A lysine on a surface loop, with a proline just before it, marked the chosen site on the large ribosomal subunit protein uL1 from Thermosynechococcus vestitus. Against this site lay two helices of a 79-residue minibinder. The structures and binding effects described here may be plausible, but all were computed and none was measured.

Target sequence: MRKLSRRLRELYAKVEDRPYAPLEALQLLKETATAKFPESAEAHIRLGIDPKYTDQQLRTTVALPKGTGQTIRVAVIARGEKVTEASAAGADVVGSEELIDEIQKGRMDFDLLIATPDMMPQVAKVGRILGPRGLMPSPKAGTVTFDLPQAIQEFKAGKVEFRADRSGIVHVLFGKASFSAEDLLVNLKALQESIDRNRPSGAKGRYWRSVYVAATMGPSIQVDINALRELKLAEAA

Starting binder sequence: PEEDYDEYYKIFFAYMDAEDQFLFLLMMRNEKDRERFLKGMKEYAKEEGESLEDMLREMAKYAKTEEDEEKFERFLAAQ

Predicted complex (target, then binder):
């Protein structure tokens, strides 16, 4: 981090230390996204959980209805006819043992790795490479599956995986600062609903502690939790 | 090529939680692979000083239907 610039001082001055209504917060997020590169919209959500206990861990996915704004490269590890199936479904890289060997040698030009269950013993050979980068496929995330077309389509459409860290905080990119505030709100609401739907069975007491949103280089903006949770979006059934 | 699947399944336990382990086990359609998974799980439990029974009990919490419970129990009876 460089020393505090005039830009950052002026941005922090725009944000009051109070909860904002969700749409108001997202409009302010967009106003404070002044970096000269495309900034992401990030959510930082503190939950009332202690993830050292297995029944209080949170790791799941959400489909963001307006997408992430990112073009993702999807790699698939599969065998036989599943290779052709994955290519036809739009996977950017498809392979078997040869792709695993390439990953071992340093190939990492993909953002997501999907594998069929029968290939997972081979994928384990590169688990020490994939794990730290968050690329290890898992059944819970939907990245270990025989249904390759569905998985490829979902992730290219904006499905994202998220988890609570050991402090109980969820960090999720839910769009780009260039999205409309209304599109960001749709995505943020979907994220909120996913977190409520996936409340760990062992969670006790108050579940939602705080919600902050920010552009990549912008200040954190507190969102009114009750307003977000009670918000009803006018969407068709 | 012939590989030691037991060794590979042990590596999975460093990167899979109980829900992932349960789901992965149910995705396997080959009984031999299920047996290899259990064997790797036994070796991991022994190496880490954990109870295999405790690990299996944690996995069982993720059985959502009576069918899932029956499949899981049949797998356990095969040991």
């Amino acid at each position: 981090m460089r020393k505090l610039s005039r830009r950052l001082r002026e941005l922090y001055a725009k944000v009051e230390d109070r909860p904002y209504a969700p749409l108001e917060a997202l409009q302010l997020l967009k106003e404070t996204a002044t970096a000269k590169f495309p900034e992401s919209a990030e959510a930082h959500i503190r939950l009332g959980i202690d993830p050292k206990y297995t029944d209080q861990q949170l790791r799941t996915t959400v489909a963001l209805p307006k997408g992430t704004g990112q073009t993702i490269r999807v790699a698939v590890i599969a065998r036989g006819e599943k290779v052709t199936e994955a290519s036809a479904a739009g996977a950017d890289v498809v392979g078997s043992e040869e792709l695993i060997d390439e990953i071992q040698k340093g190939r990492m030009d993909f953002d997501l790795l999907i594998a069929t269950p029968d290939m997972m013993p081979q994928v384990a050979k590169v688990g020490r490479i994939l794990g730290p980068r968050g690329l290890m496929p898992s059944p819970k995330a939907g990245t270990v599956t025989f249904d390759l077309p569905q998985a490829i389509q979902e992730f290219k459409a904006g499905k994202v995986e998220f988890r609570a860290d050991r402090s109980g905080i969820v960090h999720v990119l839910f769009g780009k600062a260039s999205f409309s505030a209304e599109d960001l709100l749709v995505n943020l609401k979907a994220l909120q609903e996913s977190i409520d739907r996936n409340r760990p069975s062992g969670a006790k007491g108050r579940y939602w502690r705080s919600v902050y949103v920010a552009a990549t280089m912008g200040p954190s903006i507190q969102v009114d939790i009750n307003a977000l949770r009670e918000l009803k979006l006018a969407e068709a059934a | 090529p012939e590989e030691d699947y037991d060794e590979y399944y042990k590596i999975f336990f460093a990167y899979m939680d109980a829900e992932d382990q349960f789901l992965f086990l149910l995705m396997m359609r080959n009984e031999k692979d299920r047996e290899r998974f259990l064997k790797g799980m036994k070796e991991y439990a022994k190496e880490e000083g954990e109870s295999l029974e405790d690990m299996l009990r944690e996995m069982a919490k993720y059985a959502k239907t009576e069918e899932d419970e029956e499949k899981f129990e049949r797998f356990l009876a095969a040991q």

The binder's first helix ran along the target from Met120 to Gly131, while its second faced the target's Pro117, Pro139, Lys140 and Val144. Each variant was made from the running best, initially the starting design, and compared with it.

## Variant 1: position 20

With p.Asp20Trp, in the second helix, the binder was far less likely to bind, by the model. The aspartate had formed a salt bridge with the target's Arg59, rested against Pro139 and Lys140, and hydrogen-bonded to the Lys140 backbone. The variant could not be placed reliably, but a bulky, neutral indole was probably a poor substitute for a small acid between basic residues.

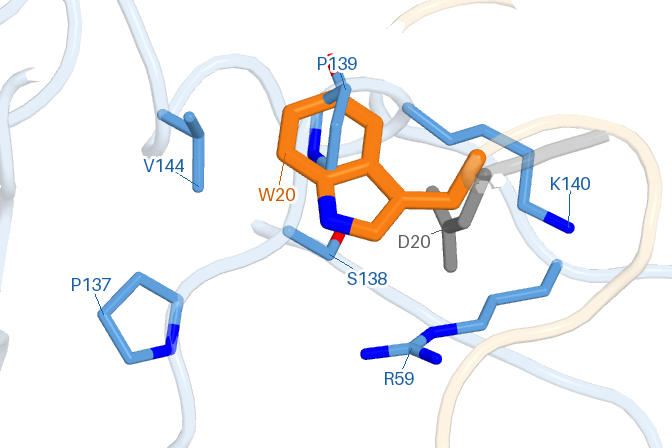
The p.Asp20Trp variant is laid onto the earlier pose near target Arg59, Pro139 and Lys140, with the old side chain gray, the new one orange and target residues blue. Only one of the repeated predictions is pictured each time, with dashes for its possible hydrogen bonds; the description keeps to bonds found in a majority of the models.

## Variant 2: positions 16 and 17

The loop swaps p.Met16Ala + p.Asp17Asn underperformed in silico. Met16 had only grazed the target's Met120 and Pro139, whereas Asp17 had made a salt bridge with Lys140. Asparagine keeps roughly the shape of aspartate without its charge, which suggested a cause. However, no dependable pose emerged, and the shortening of Met16 could also have contributed.

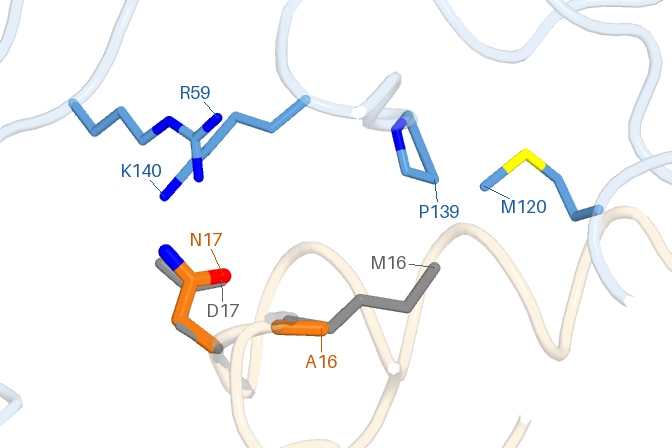
The p.Met16Ala + p.Asp17Asn variant is laid onto the earlier pose near target Met120, Pro139 and Lys140.

## Variant 3: position 23

After p.Leu23Met, in the second helix, the modelled interaction got stronger. Both side chains lay against the target's Pro139 and Lys140, and elsewhere the binder's Ile11 gained contact with Gly127. Unbranched methionine may have fitted more closely over the proline ring and the lysine's hydrocarbon stem. This variant became the running best.

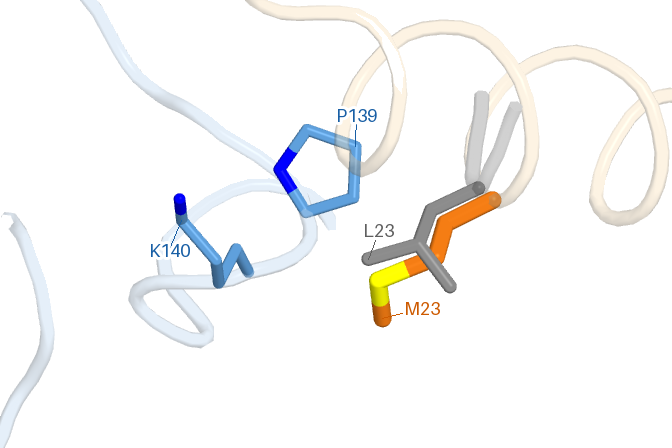
The p.Leu23Met swap is shown beside target Pro139 and Lys140.

## Variant 4: position 27

The swap p.Met27Leu, one helical turn further on, was predicted to weaken binding. Leucine touched the same target residues as methionine had: Pro117, Pro139 and Val144. The contacts thus offered no explanation, although a shorter, branched chain may have followed this nonpolar surface less well. Met27 stayed.

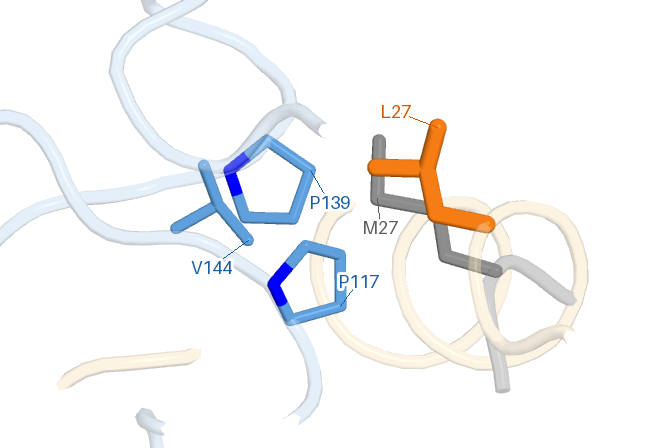
The p.Met27Leu swap is shown with target Pro117, Pro139 and Val144.

## Variant 5: positions 20 and 23

Combining p.Asp20Trp + p.Met23Phe in the second helix made the modelled interaction much weaker. Both original residues had touched the target's Pro139, with Asp20 bonding to the Lys140 backbone and Met23 lying against that lysine. The variant had no trustworthy pose. Since Trp20 alone had already caused a large predicted loss, little could be learned about Phe23.

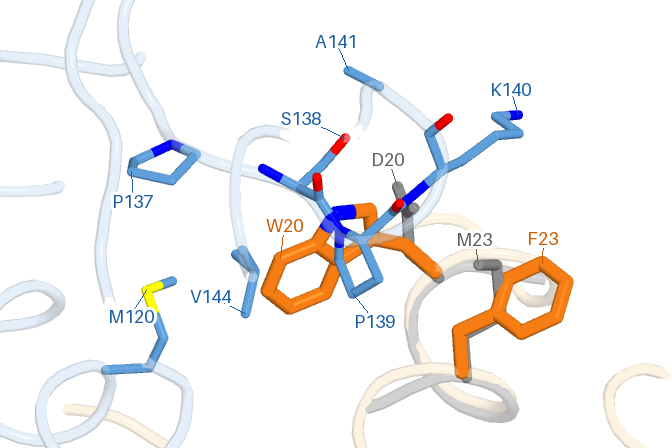
The p.Asp20Trp + p.Met23Phe variant is laid onto the earlier pose near target Pro139, Lys140 and Val144.

## Variant 6: positions 11 and 29

The pair p.Ile11His + p.Arg29Tyr, in the first helix and a loop respectively, underperformed the running best in silico. Ile11 had touched the target's Gly127, whereas histidine met Ala124; Tyr29 kept the arginine's contact with Phe146. The binder's Tyr8 also gained Pro121, and its Tyr15 exchanged Gly131 for Met136. A polar imidazole may have suited this nonpolar patch poorly, but neither swap was tested alone.

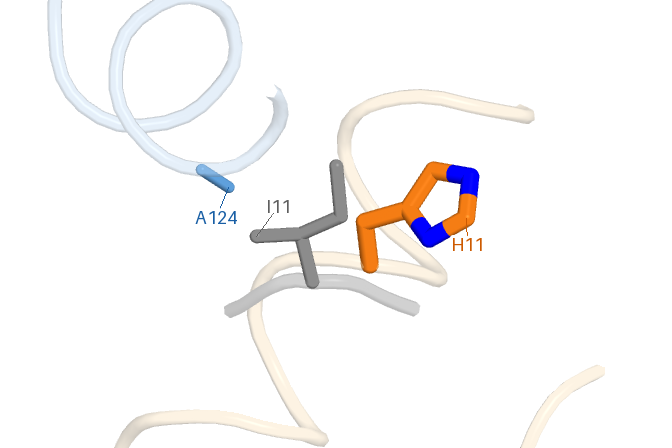
The p.Ile11His swap is shown beside target Ala124, with the old binder laid onto the new pose.

## Variant 7: position 12

By the model, p.Phe12His in the first helix left the binder less likely to bind. Phenylalanine had nestled among the target's Met120, Pro121, Ala124 and Met136. Histidine kept Met120 and Ala124 and added a hydrogen bond to the Met120 backbone, but lost Pro121 and Met136. The new bond apparently did not repay the loss of a larger, more hydrophobic ring.

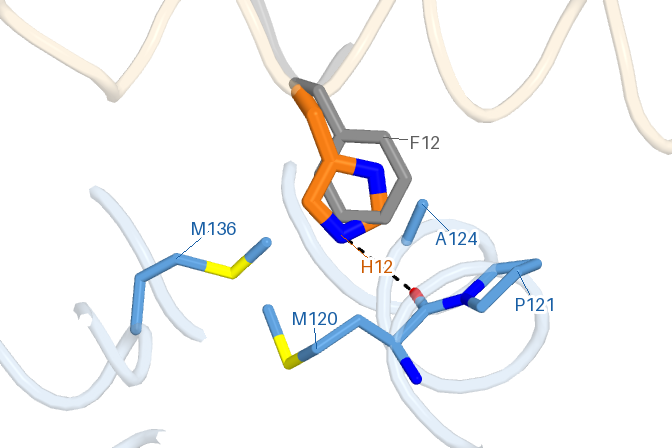
The p.Phe12His swap is shown among target Met120, Pro121, Ala124 and Met136.

## Variant 8: position 27

With p.Met27Ile, the modelled interaction got weaker. Methionine had spanned the target's Pro117, Pro139 and Val144, while the isoleucine variant could not be positioned with confidence. Taken with the leucine result, this suggested that hydrophobicity alone was insufficient here and that reach or flexibility mattered.

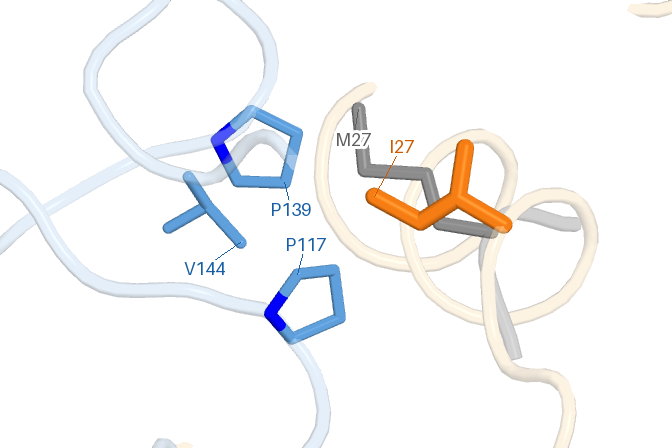
The p.Met27Ile swap is shown near target Pro117, Pro139 and Val144.

## Variant 9: position 8

The first-helix swap p.Tyr8Gly outperformed the running best in silico. Tyrosine had leaned on the target's Ala124 and Lys125, whereas glycine merely brushed these and Pro121. The binder's Ile11 shifted from Gly127 to Ala124 and Lys125, its Tyr5 gained a hydrogen bond to the target's Arg79, and its Tyr15 left Gly131. Glycine usually destabilizes helices, but removing the ring may have let this one settle better against the target. Gly8 was carried forward.

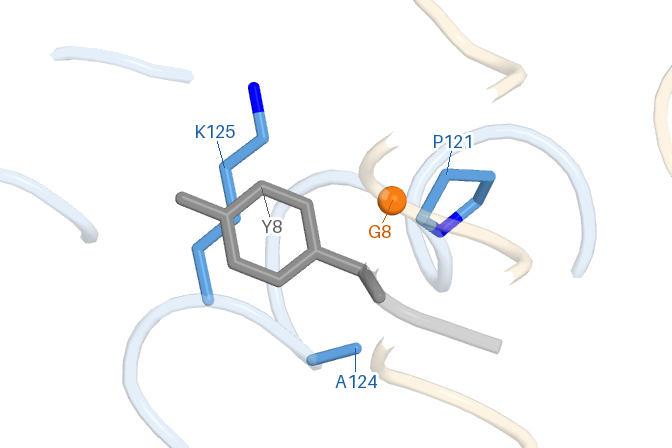
The p.Tyr8Gly swap is shown with target Pro121, Ala124 and Lys125.

## Variant 10: positions 3 and 24

Together, p.Glu3Ala + p.Phe24Tyr were predicted to strengthen binding. Position 3, in the first helix, had no lasting target contact before or after. In the second helix, Tyr24 kept the phenylalanine's contacts with the target's Pro117, Met120 and Val144, lost Pro139, and hydrogen-bonded to the Pro117 backbone. Meanwhile, bonds from binder Tyr5 to target Arg79 and from binder Tyr15 to the Arg128 backbone disappeared. The added hydroxyl was a plausible cause of the gain, though it was never isolated. Both swaps entered the running best.

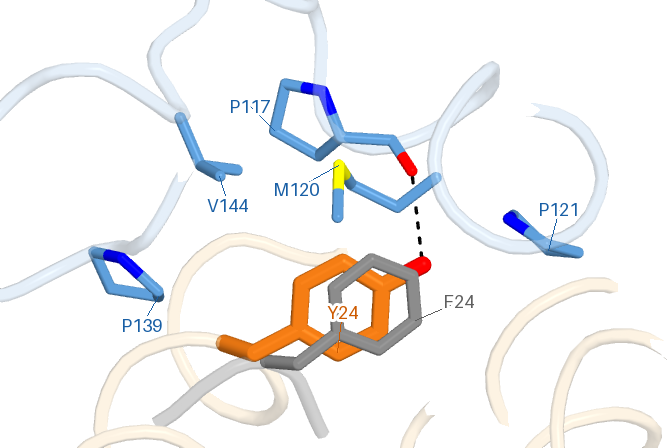
The p.Phe24Tyr swap is shown with target Pro117, Met120, Pro139 and Val144.

## Variant 11: position 29

The loop swap p.Arg29Gln left predicted binding essentially unchanged. Glutamine rested on the target's Phe146 just as arginine had, so this contact did not seem to require a positive charge. Arg29 was retained.

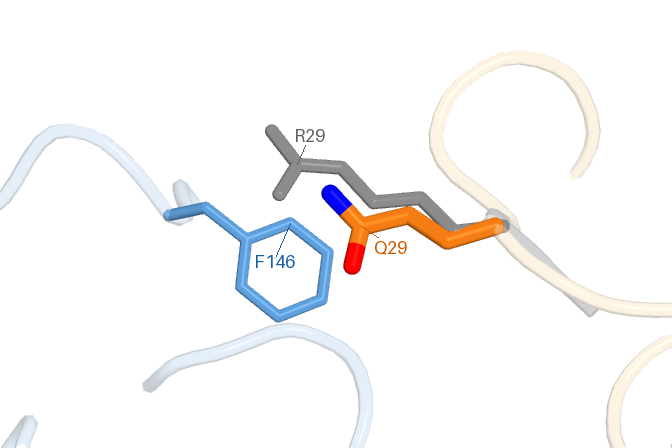
The p.Arg29Gln swap is shown beside target Phe146.

## Variant 12: position 9

A binder carrying p.Tyr9Asp in its first helix was less likely to bind, by the model. Tyrosine had covered the target's Pro121, which aspartate scarcely reached. The binder's Phe12 gained Ala124, but its Tyr5, Ile11 and Met16 lost Pro121, Lys125 and Met136, respectively. Aromatic rings stack well on proline, and a short, charged side chain probably could not replace that surface.

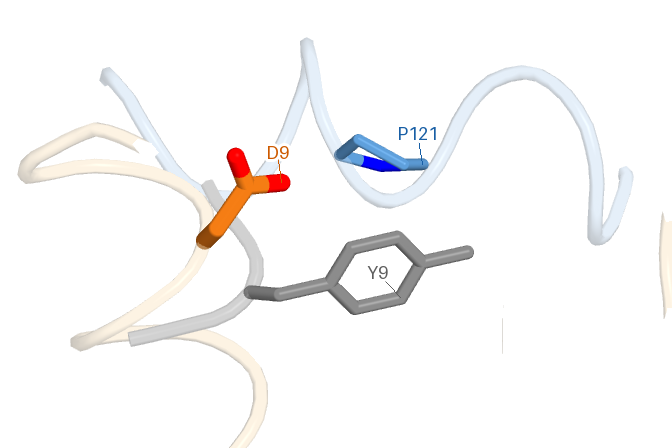
The p.Tyr9Asp swap is shown next to target Pro121.

## Variant 13: position 17

The charge reversal p.Asp17Arg, in the loop, was predicted to weaken binding. The salt bridge to the target's Lys140 vanished, and arginine found no stable partner. The binder's Asp20 also stopped packing against Lys140, although its Tyr15 regained the bond to the Arg128 backbone. As with the earlier variant containing Asn17, the result pointed to a preference for an acid beside this lysine.

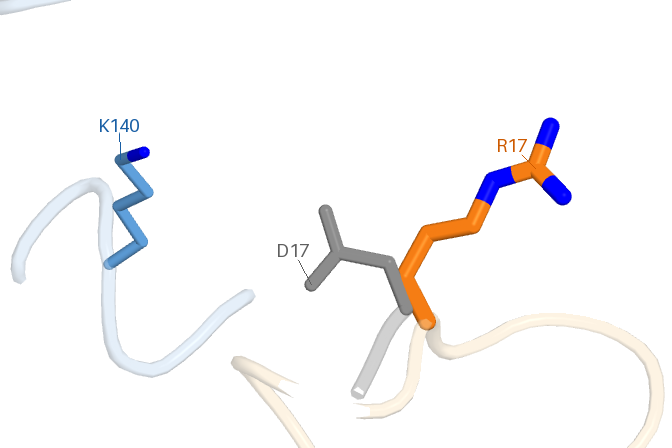
The p.Asp17Arg swap is shown near target Lys140.

## Variant 14: positions 6 and 21

With p.Asp6Val + p.Gln21Arg, one in each helix, the modelled interaction got stronger. Neither position touched the target consistently, before or after. Elsewhere, the binder's Phe12 gained Ala124 and Met136 and its Tyr15 bonded to the Arg128 backbone, while its Ile11 lost Lys125 and its Met16 lost Met136 and Ser138. The effect was presumably indirect, and these mixed changes did not reveal its source. The pair was carried forward.

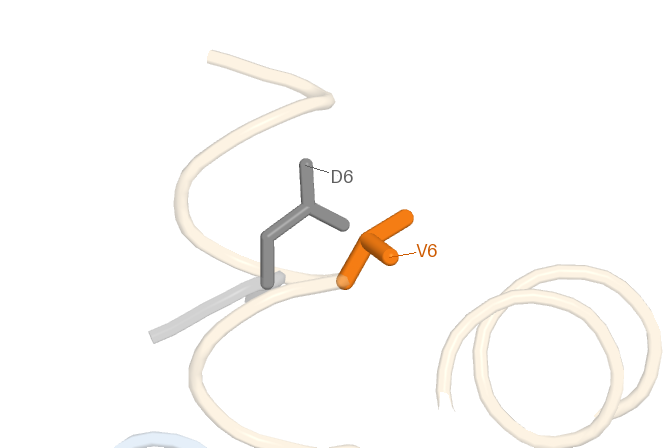
The p.Asp6Val swap is shown with no target residue close enough to be drawn.

## Variant 15: positions 17 and 27

The combination p.Asp17Ser + p.Met27Phe underperformed by a wide margin in silico. Serine gave up the salt bridge to the target's Lys140, and phenylalanine kept Pro117 and Pro139 but missed Val144. The binder also lost Asp20's packing on Lys140 and Tyr15's bond to the Arg128 backbone. Both the missing charge and the rigid ring fitted earlier results at these positions, but their shares could not be separated.

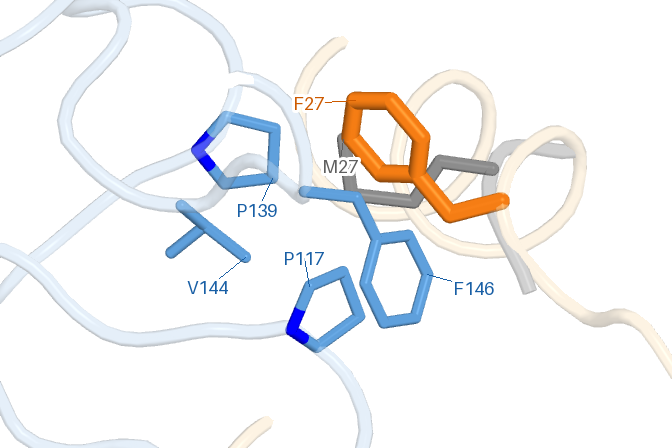
The p.Met27Phe swap is shown with target Pro117, Pro139, Val144 and Phe146.

## Variant 16: positions 12 and 15

The first-helix swaps p.Phe12Tyr + p.Tyr15Phe performed about as well as the running best in silico. Tyr12 kept the target's Met120, Ala124 and Met136 and added a hydrogen bond to the Pro137 backbone. Phe15 still lay on Gly127 and Met136 but lacked the backbone bonds to Gly127 and Arg128, and the binder's Met16 lost Pro139. Gains and losses may have cancelled, or the rings may have mattered more than their hydroxyls. Neither swap was kept.

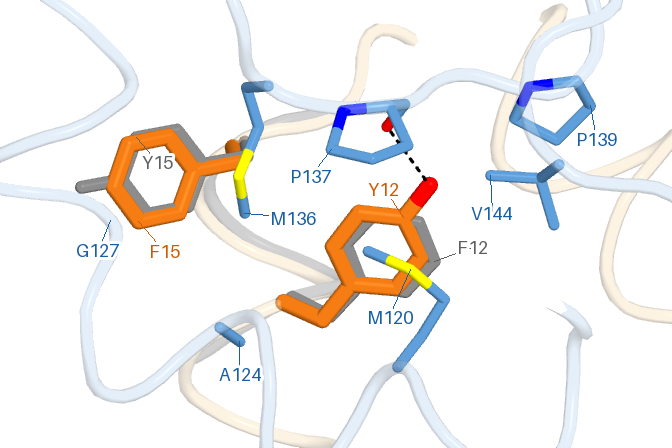
The p.Phe12Tyr + p.Tyr15Phe swaps are shown with target Met120, Ala124, Gly127, Met136 and Pro137.

## The resulting design

The best design overall was variant 14, which carried p.Glu3Ala + p.Asp6Val + p.Tyr8Gly + p.Gln21Arg + p.Leu23Met + p.Phe24Tyr. It far outperformed the starting design in silico, and its interface was modelled with confidence.

Final binder sequence: PEADYVEGYKIFFAYMDAEDRFMYLLMMRNEKDRERFLKGMKEYAKEEGESLEDMLREMAKYAKTEEDEEKFERFLAAQ

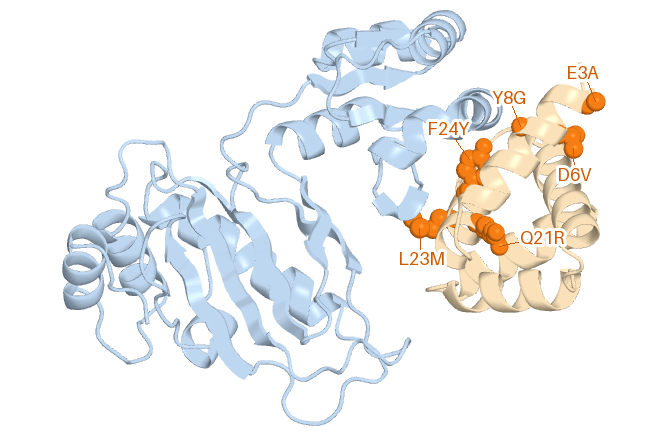
The whole final complex is shown with the target pale blue, the binder pale orange and side chains that differ from the start as orange spheres.

## What the target wanted

The predictions favored acidic residues around the target's Lys140. The binder's Asp17 and Glu19 formed salt bridges with it, and Asp20 bonded to its backbone, although Glu19 was never varied. Over the target's Pro117, Pro139 and Val144 and the stem of Lys140, they favored flexible methionines at binder positions 23 and 27, with Tyr24 offering both a ring and a backbone hydrogen bond.

Along the first helix, the model preferred an aromatic ring at position 9 against the target's Pro121 and a six-membered one at position 12 against Met120, Ala124 and Met136. The binder's Ile11 and Tyr15 completed this face, and glycine did better than tyrosine at position 8. The changes to avoid, by these predictions, were tryptophan at 20, loss of the acid at 17, branched or aromatic side chains at 27, and small polar replacements for the rings at 9 and 12.